The target is the bacterial transcriptional regulatory protein CusR.

Target sequence: MRILVIEDEPDLARHIAAALTRQGHTTAVRKDGLEGLNAALDTRPDLIVLDVNLPSLDGFSVLSRLRRQHVDSRVIILTARGDVESRVKGLTSGADDYLAKPFSMDELVARVQVLGRRGGTLNETDILEAGDLVMDVPHRKLTRHGEKIELSPREFEVLQIFMREPGRTFTRDEICERIWQREHQYDTRTVEIFIMRLRKKLEVDGRPALIQTVRGVGYQLIKPE

Starting binder sequence: SNYYDDMSLEMVRDLGQRVVARSRDKAAAQRELNNLLRRWEAGEDREEIFDDFVDMIEYHLFN

Backbone model:
Amino acid sequence: MRILVIEDEPDLARHIAAALTRQGHTTAVRKDGLEGLNAALDTRPDLIVLDVNLPSLDGFSVLSRLRRQHVDSRVIILTARGDVESRVKGLTSGADDYLAKPFSMDELVARVQVLGRRGGTLNETDILEAGDLVMDVPHRKLTRHGEKIELSPREFEVLQIFMREPGRTFTRDEICERIWQREHQYDTRTVEIFIMRLRKKLEVDGRPALIQTVRGVGYQLIKPE
Amino acid sequence: SNYYDDMSLEMVRDLGQRVVARSRDKAAAQRELNNLLRRWEAGEDREEIFDDFVDMIEYHLFN
Repeated sequence: MRILVIEDEPDLARHIAAALTRQGHTTAVRKDGLEGLNAALDTRPDLIVLDVNLPSLDGFSVLSRLRRQHVDSRVIILTARGDVESRVKGLTSGADDYLAKPFSMDELVARVQVLGRRGGTLNETDILEAGDLVMDVPHRKLTRHGEKIELSPREFEVLQIFMREPGRTFTRDEICERIWQREHQYDTRTVEIFIMRLRKKLEVDGRPALIQTVRGVGYQLIKPE
Repeated sequence: SNYYDDMSLEMVRDLGQRVVARSRDKAAAQRELNNLLRRWEAGEDREEIFDDFVDMIEYHLFN
């Protein structure tokens, strides 16, 4: 998953990011409520680890604004120990889970994994199908017409974007935003390079590549006839 | 195949230099880029150059 950590304490933020990265997640960190809000609006992460106590904009205000802007990222609130008012406020603000400080990284990792599983059905989240493409997301395996295709980690992530919504056209910026960790250093030409390599790898047994350029817009995975 | 017709020397040079700037090992990345540019100018196989360029990007930007 793409995970945004909004935490102003640098050592805690680093430990959270390291623990989640070790589990295979892509993490970004913001140390300020307004910066965190803007990053979440811009990147639309899968999950947000959100501290209540933040400079400029508190965590509940961040969550409330995100929900009003139709950001449906999963949210884990980090709360102070014994803060019943924060837990009640969080329930009315649309958080998915809460974790009281102090907590172990193992507790955080476990809650992130649970929320990741809630993100979809087995058919929509764990196994993706588009025509003769079958993607096993947990095992990072792809087949086309039963033939295994070896993808790099980034090629797999790019293809997964298309396979979650077959036939939808994605702009280069949308693709870049979902796979890029540094929002202010977008280079959409990187997307083009990975698309070209994907097209080559998807062409097996004379079958044409399924990724189509929509001129002036971006790319889409076409549905087989 | 037309998959490599959109790759240009200017794309490899310019994007490659941005990859060097962001690499954890700038000297190694610069050597890899210089080798790719030399192979391109020498008329070596573009499919091999392209594959090596993608591998360079992935290694130095995402690992």

All structures and binding outcomes here are computed predictions, not measurements.

## Mutant 1: Y3M, D6Q, R18Y

May I ask whether Y3M, D6Q and R18Y together are bad news for the starting binder?

Result: Yes, the prediction is very bad news. Originally, binder Y3 rests against target R199, K200 and E203 and hydrogen-bonds to E203, binder D6 grazes target M196, and binder R18 meets target D187. The mutant cannot be placed reliably, so its contacts are unknown. Methionine lacks tyrosine's hydroxyl, which may matter, but no substitution is isolated. The starting design remains the current lead.

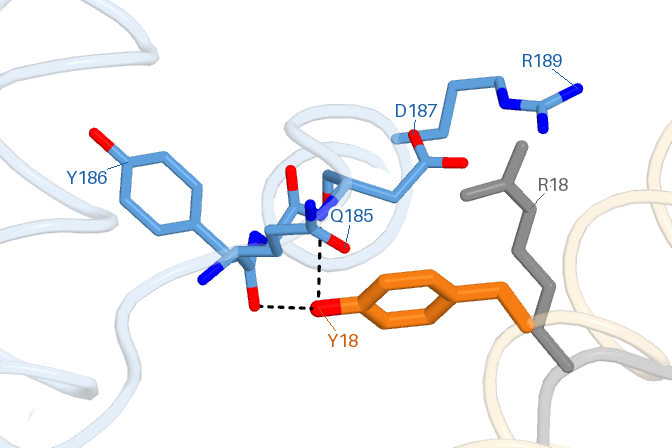
R18Y, with the old side chain gray, the new one orange, and target Q185, Y186, D187 and R189 blue. Here and below, any dashes link polar atoms that lie close in one sampled model; the text goes by what most predictions agree on, which may be fewer bonds.

## Mutant 2: D5A, R22N

Would the mutant with D5A and R22N be a stronger or a weaker candidate for binding?

Result: Stronger, the prediction suggests. Binder loop position 5 has no lasting target contact before or after, and position 22, in helix 1, only brushes target Q185 either way, so these contacts do not explain the gain. Elsewhere, binder Y4, M7 and M11 pick up target M196, I193 and R189 respectively, while binder F50 leaves target M196 and R197. Both substitutions enter the current lead.

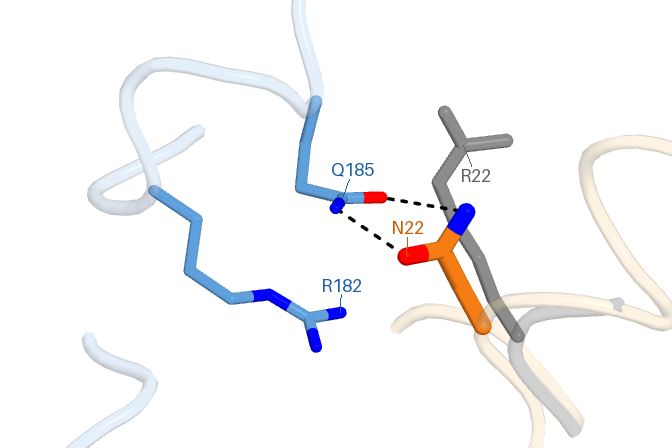
R22N beside target R182 and Q185.

## Mutant 3: M11E

How does M11E alter the way the binder recognises the target?

Result: Predicted recognition worsens. Binder M11, in helix 1, lies against target R189 and I193, whereas glutamate holds no steady contact. A charged group probably makes a poor cover for the hydrophobic isoleucine, even with an arginine nearby. The current lead keeps M11.

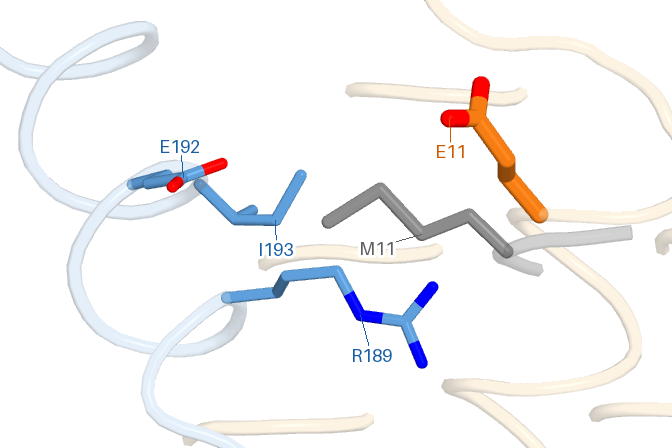
M11E near target R189, E192 and I193.

## Mutant 4: Y3W, E58L

What is your estimate: do Y3W and E58L improve, impair or maintain binding?

Result: They are predicted to impair it severely. In the current lead, Y3 hydrogen-bonds to target E203, and binder E58, in helix 3, hydrogen-bonds to target S152 and the backbone of R154. The mutant finds no convincing binding arrangement. Leucine's side chain cannot form those bonds and tryptophan may fit poorly, so either could be responsible. Neither is kept.

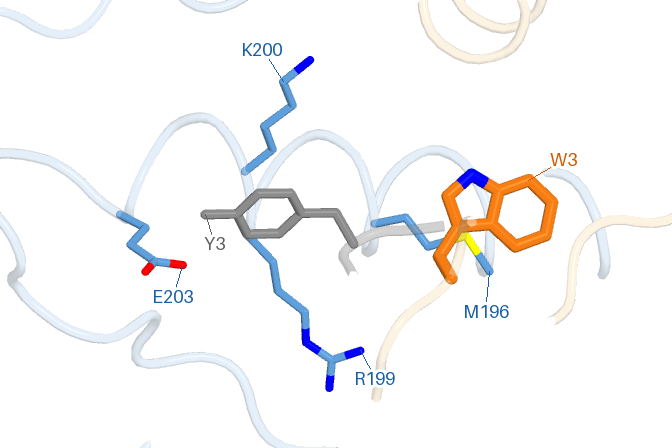
Y3W laid onto the current lead's pose, with target M196, R199, K200 and E203.

## Mutant 5: M7V

Can you explain what M7V does to binding?

Result: It leaves predicted binding about the same. At this binder loop position, both methionine and valine touch target I193 and M196, suggesting that a smaller hydrophobic side chain suffices. The current lead stays as it is.

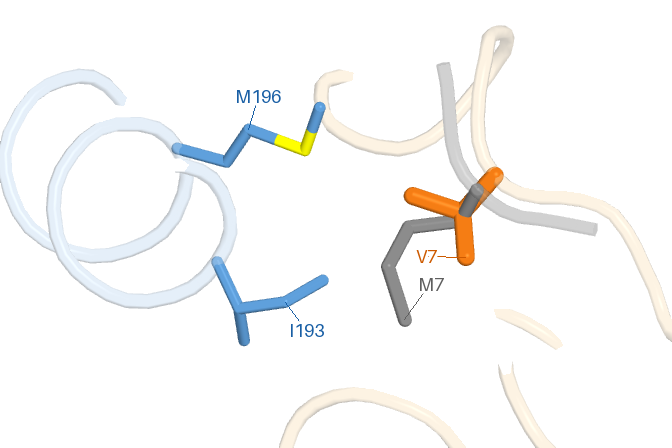
M7V beside target I193 and M196.

## Mutant 6: R18F

Is R18F, if you don't mind my asking, bad news for binding?

Result: No, it is predicted to be good news. Binder R18 forms a salt bridge with target D187 but sits near the like charge of target R189. Phenylalanine still touches D187 and also reaches target W180 and Y186. Aromatic packing and relief from repulsion plausibly outweigh the lost salt bridge. R18F joins the current lead.

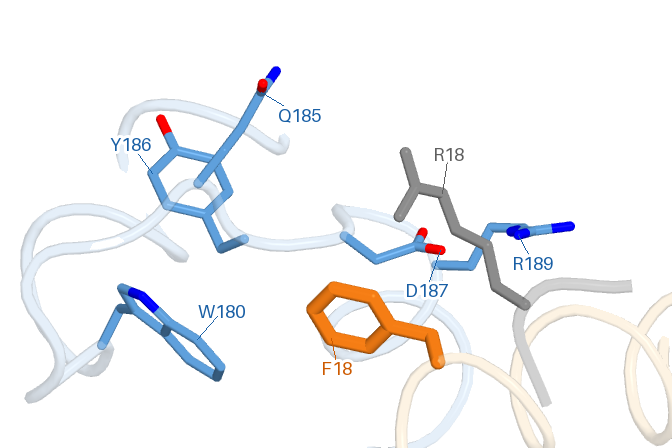
R18F among target W180, Q185, Y186, D187 and R189.

## Mutant 7: D14S, F18Y, F50W

Would D14S, F18Y and F50W make a stronger or a weaker candidate?

Result: Much weaker, according to the prediction. In the current lead, D14 forms a salt bridge with target R189, F18 contacts target W180, Y186 and D187, and F50 contacts target M196 and R197. No trustworthy complex emerges for the mutant, and the effects of the lost charge, added hydroxyl and larger ring cannot be separated. All three are dropped.

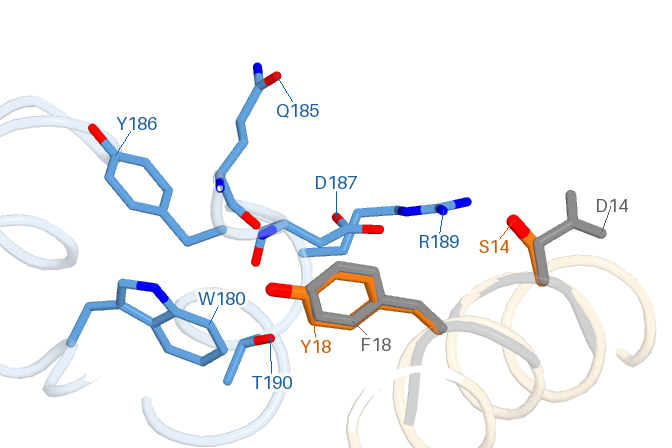
F18Y and D14S laid onto the current lead's pose, near target W180, Y186, D187 and R189.

## Mutant 8: M11E, L15F, V54F

How do M11E, L15F and V54F change recognition of the target?

Result: Predicted recognition worsens sharply. Binder position 11 lets go of target I193. Binder F15 keeps leucine's contacts with target D187 and R189 and adds T190 and I193, while binder F54 keeps valine's contacts with target I193 and R197 but loses F194. M11E is already unfavourable alone, and the two bulky rings may further disturb the fit, since binder F18 also loses target W180. The current lead is unchanged.

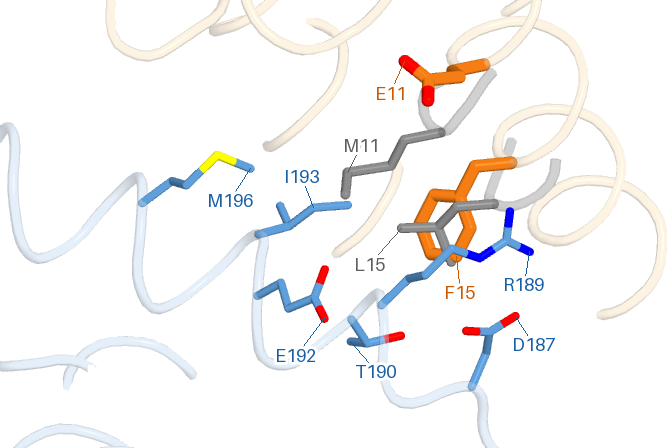
L15F and M11E with target D187, R189, T190 and I193.

## Mutant 9: D6G, M7V, F50M

Would you expect D6G, M7V and F50M to improve, impair or maintain binding?

Result: They are expected to improve it. In the binder's loop, position 6 gives up a faint contact with target M196, while position 7 goes from brushing that residue to resting against it. Binder position 50 leaves target M196 and R197 and only skims I193. Binder Y3 regains a hydrogen bond to target E203 that lapsed in mutant 6, and binder D14 loses its salt bridge to target R189. Glycine's flexibility may help the loop settle, but the credit belongs to the set, which passes whole into the current lead.

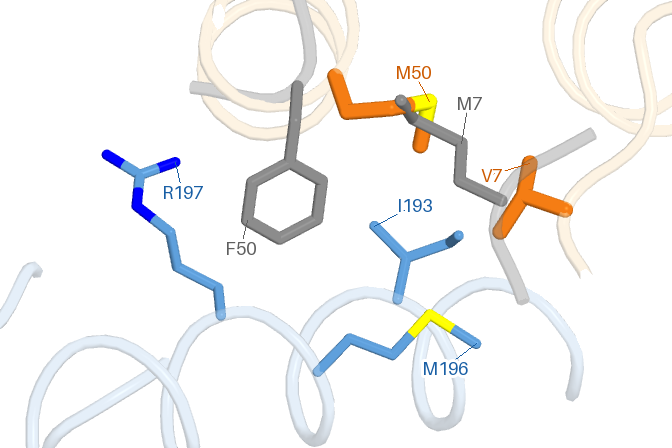
F50M and M7V around target I193, M196 and R197.

## Mutant 10: V54K, F62N

What do V54K and F62N do to binding?

Result: They greatly impair predicted binding. In helix 3, binder V54 sits against target I193, F194 and R197, and binder F62 against target R154, I179, W180 and F194. The mutant has no dependable placement. Lysine would bring positive charge towards R197, and asparagine would cover far less hydrophobic surface, so both may contribute. Neither is carried forward.

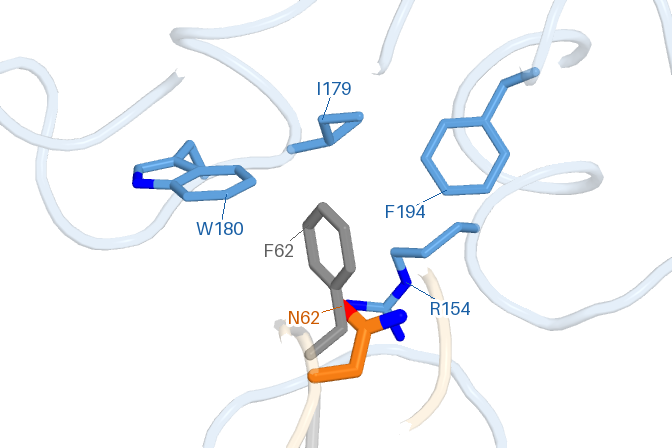
F62N laid onto the current lead's pose, with target R154, I179, W180 and F194.

## Mutant 11: F18A, D51E

May I ask whether F18A with D51E is bad news for binding?

Result: Yes, very bad news for predicted binding. Binder A18 loses the ring's contacts with target W180 and Y186 and scarcely reaches D187. Binder E51 preserves aspartate's salt bridges to target R197 and K200. The missing ring is therefore the likelier cause, though it is not tested alone. The current lead stands.

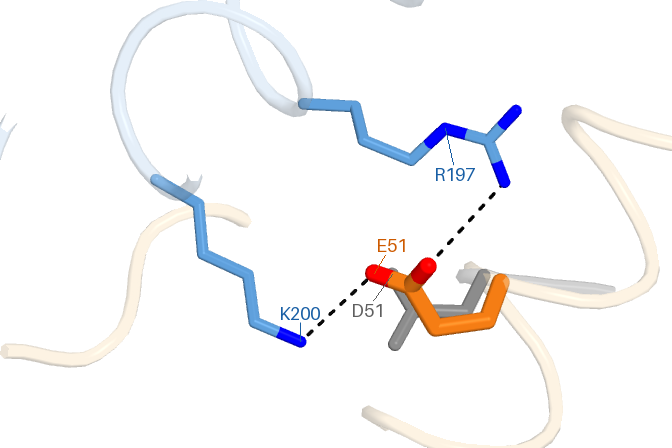
D51E beside target R197 and K200.

## Mutant 12: Y3E, V54F

Is the mutant with Y3E and V54F a stronger or a weaker candidate?

Result: Far weaker, as modelled. Binder E3 still touches target R199 and K200, but trades the hydrogen bond to target E203 for a close approach of like charges. Binder F54 retains valine's partners and adds target E155, yet binder I57 and E58 lose target T190 and F194 respectively. Repulsion and crowding are both plausible, and the pair is set aside.

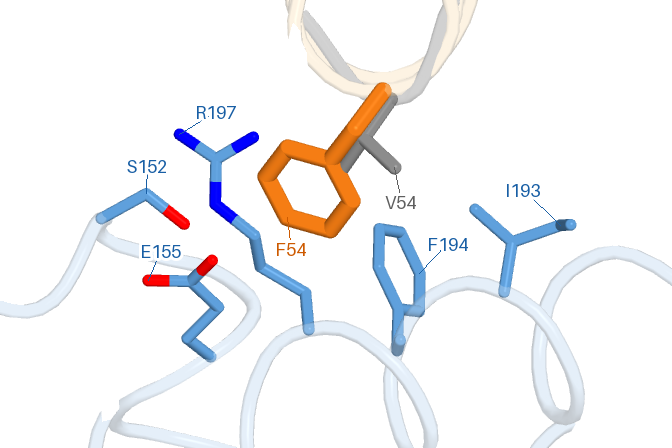
V54F among target S152, E155, I193, F194 and R197.

## Mutant 13: L15F, F18S, L61K

How is recognition altered by L15F, F18S and L61K?

Result: It is predicted to worsen greatly. Binder F15 adds target I193 to leucine's contacts, but binder S18 no longer reaches target W180 or Y186, and binder position 61 shifts from target W180 to T190. Uncovering the tryptophan may cost more than the new contacts return. None of these enters the current lead.

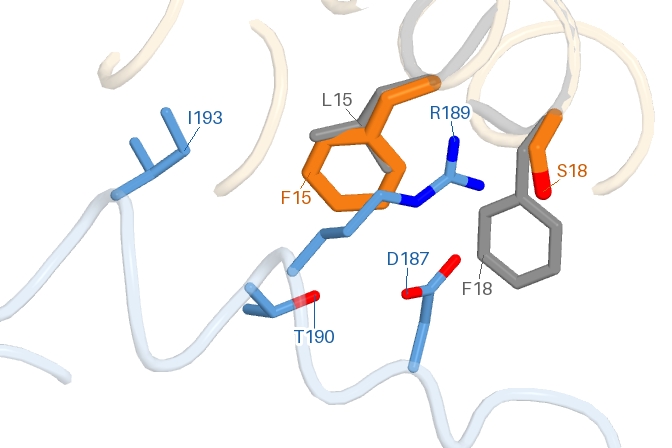
L15F and F18S, with the old binder laid onto the new pose, near target D187, R189, T190 and I193.

## Mutant 14: L61K

In your estimate, does L61K alone improve, impair or maintain binding?

Result: It heavily impairs computed binding. Binder L61, in helix 3, leans on target W180, whereas lysine finds no stable partner. Binder I57, a turn away, also loses target T190 and I193. This hydrophobic contact seems to help seat the helix, and its loss could account for much of the previous outcome. The current lead keeps L61.

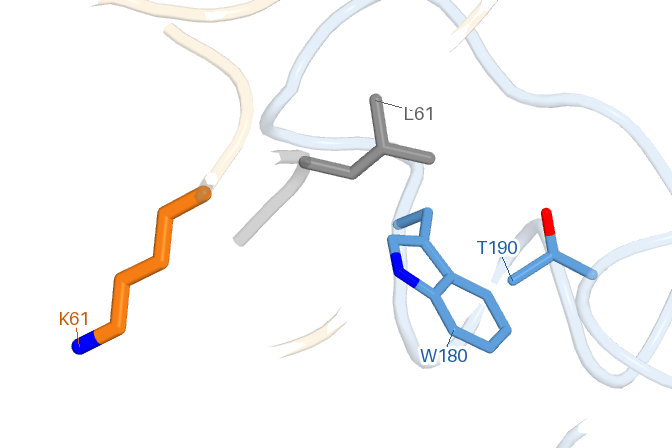
L61K near target W180 and T190.

## Mutant 15: I57K

Can you say what I57K does to binding?

Result: It is predicted to impair binding drastically. Binder I57 nestles against target T190, I193 and F194, and with lysine there the binder cannot be positioned with confidence. Burying a charge on this largely nonpolar surface is probably too costly. The current lead keeps I57.

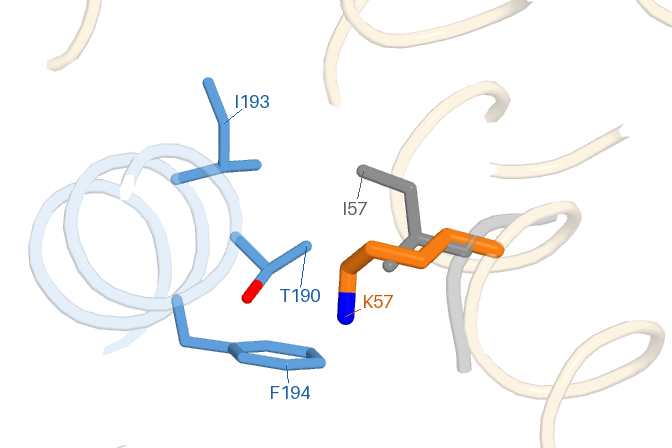
I57K laid onto the current lead's pose, with target T190, I193 and F194.

## Mutant 16: F18L, F62D

Are F18L and F62D, may I ask, bad news for binding?

Result: Yes, the prediction is bad news. Binder L18 holds target Y186 and D187 but misses W180. Binder D62 gains a salt bridge with target R154 while giving up I179, W180 and F194. The new charge pair apparently fails to repay the packing lost at the two sites, and neither substitution is kept.

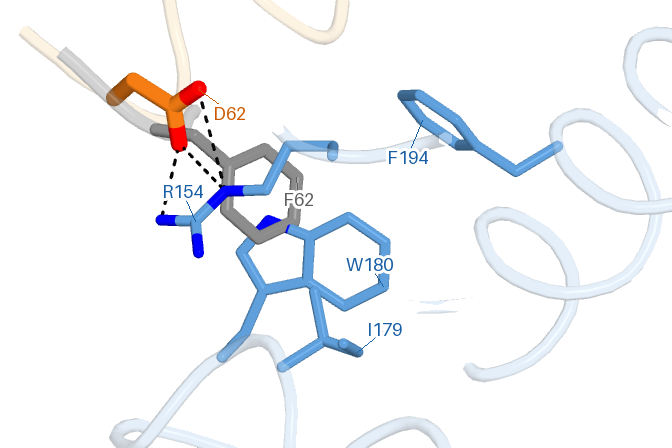
F62D beside target R154, I179, W180 and F194.

## What CusR wants from a binder

The best design is mutant 9, which carries D5A, D6G, M7V, R18F, R22N and F50M. It is predicted to bind far better than the start, with a confidently modelled interface.

Final sequence: SNYYAGVSLEMVRDLGQFVVANSRDKAAAQRELNNLLRRWEAGEDREEIMDDFVDMIEYHLFN

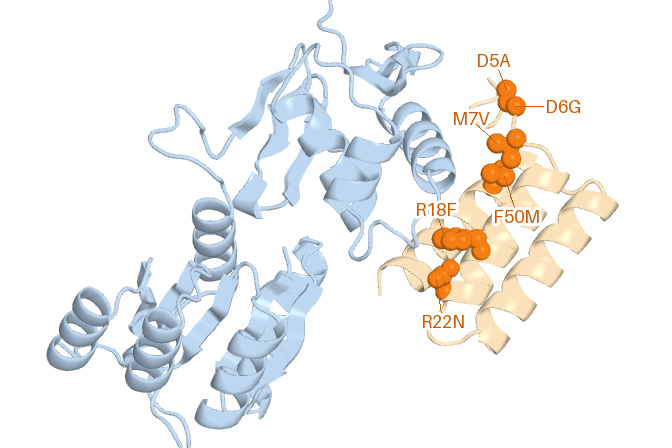
The final complex, with the target pale blue, the binder pale orange and side chains that differ from the start as orange spheres.

The predictions favour hydrophobic cover for target W180, I193 and F194, supplied by binder V54, I57, L61 and F62 in helix 3 and M11 and F18 in helix 1. Phenylalanine in place of arginine at 18 is the one gain traced to a single substitution. In the binder's loop, a modest hydrophobic side chain at 7 is enough to meet target M196.

Around this core, the favoured design keeps its polar partners: acidic binder E47, D51 and D55 face target R197 and K200, binder E58 hydrogen-bonds to target S152 and the R154 backbone, and binder Y3 to target E203.

The predictions argue most directly against glutamate at binder position 11 and lysine at 57 or 61. Less certainly, because the substitutions come in combinations, they disfavour replacing Y3, shrinking F18, enlarging L15 or V54, and making position 62 polar. Overall, they favour well-fitted nonpolar side chains on the target's hydrophobic surface, with charges placed where they have partners and displace no packing.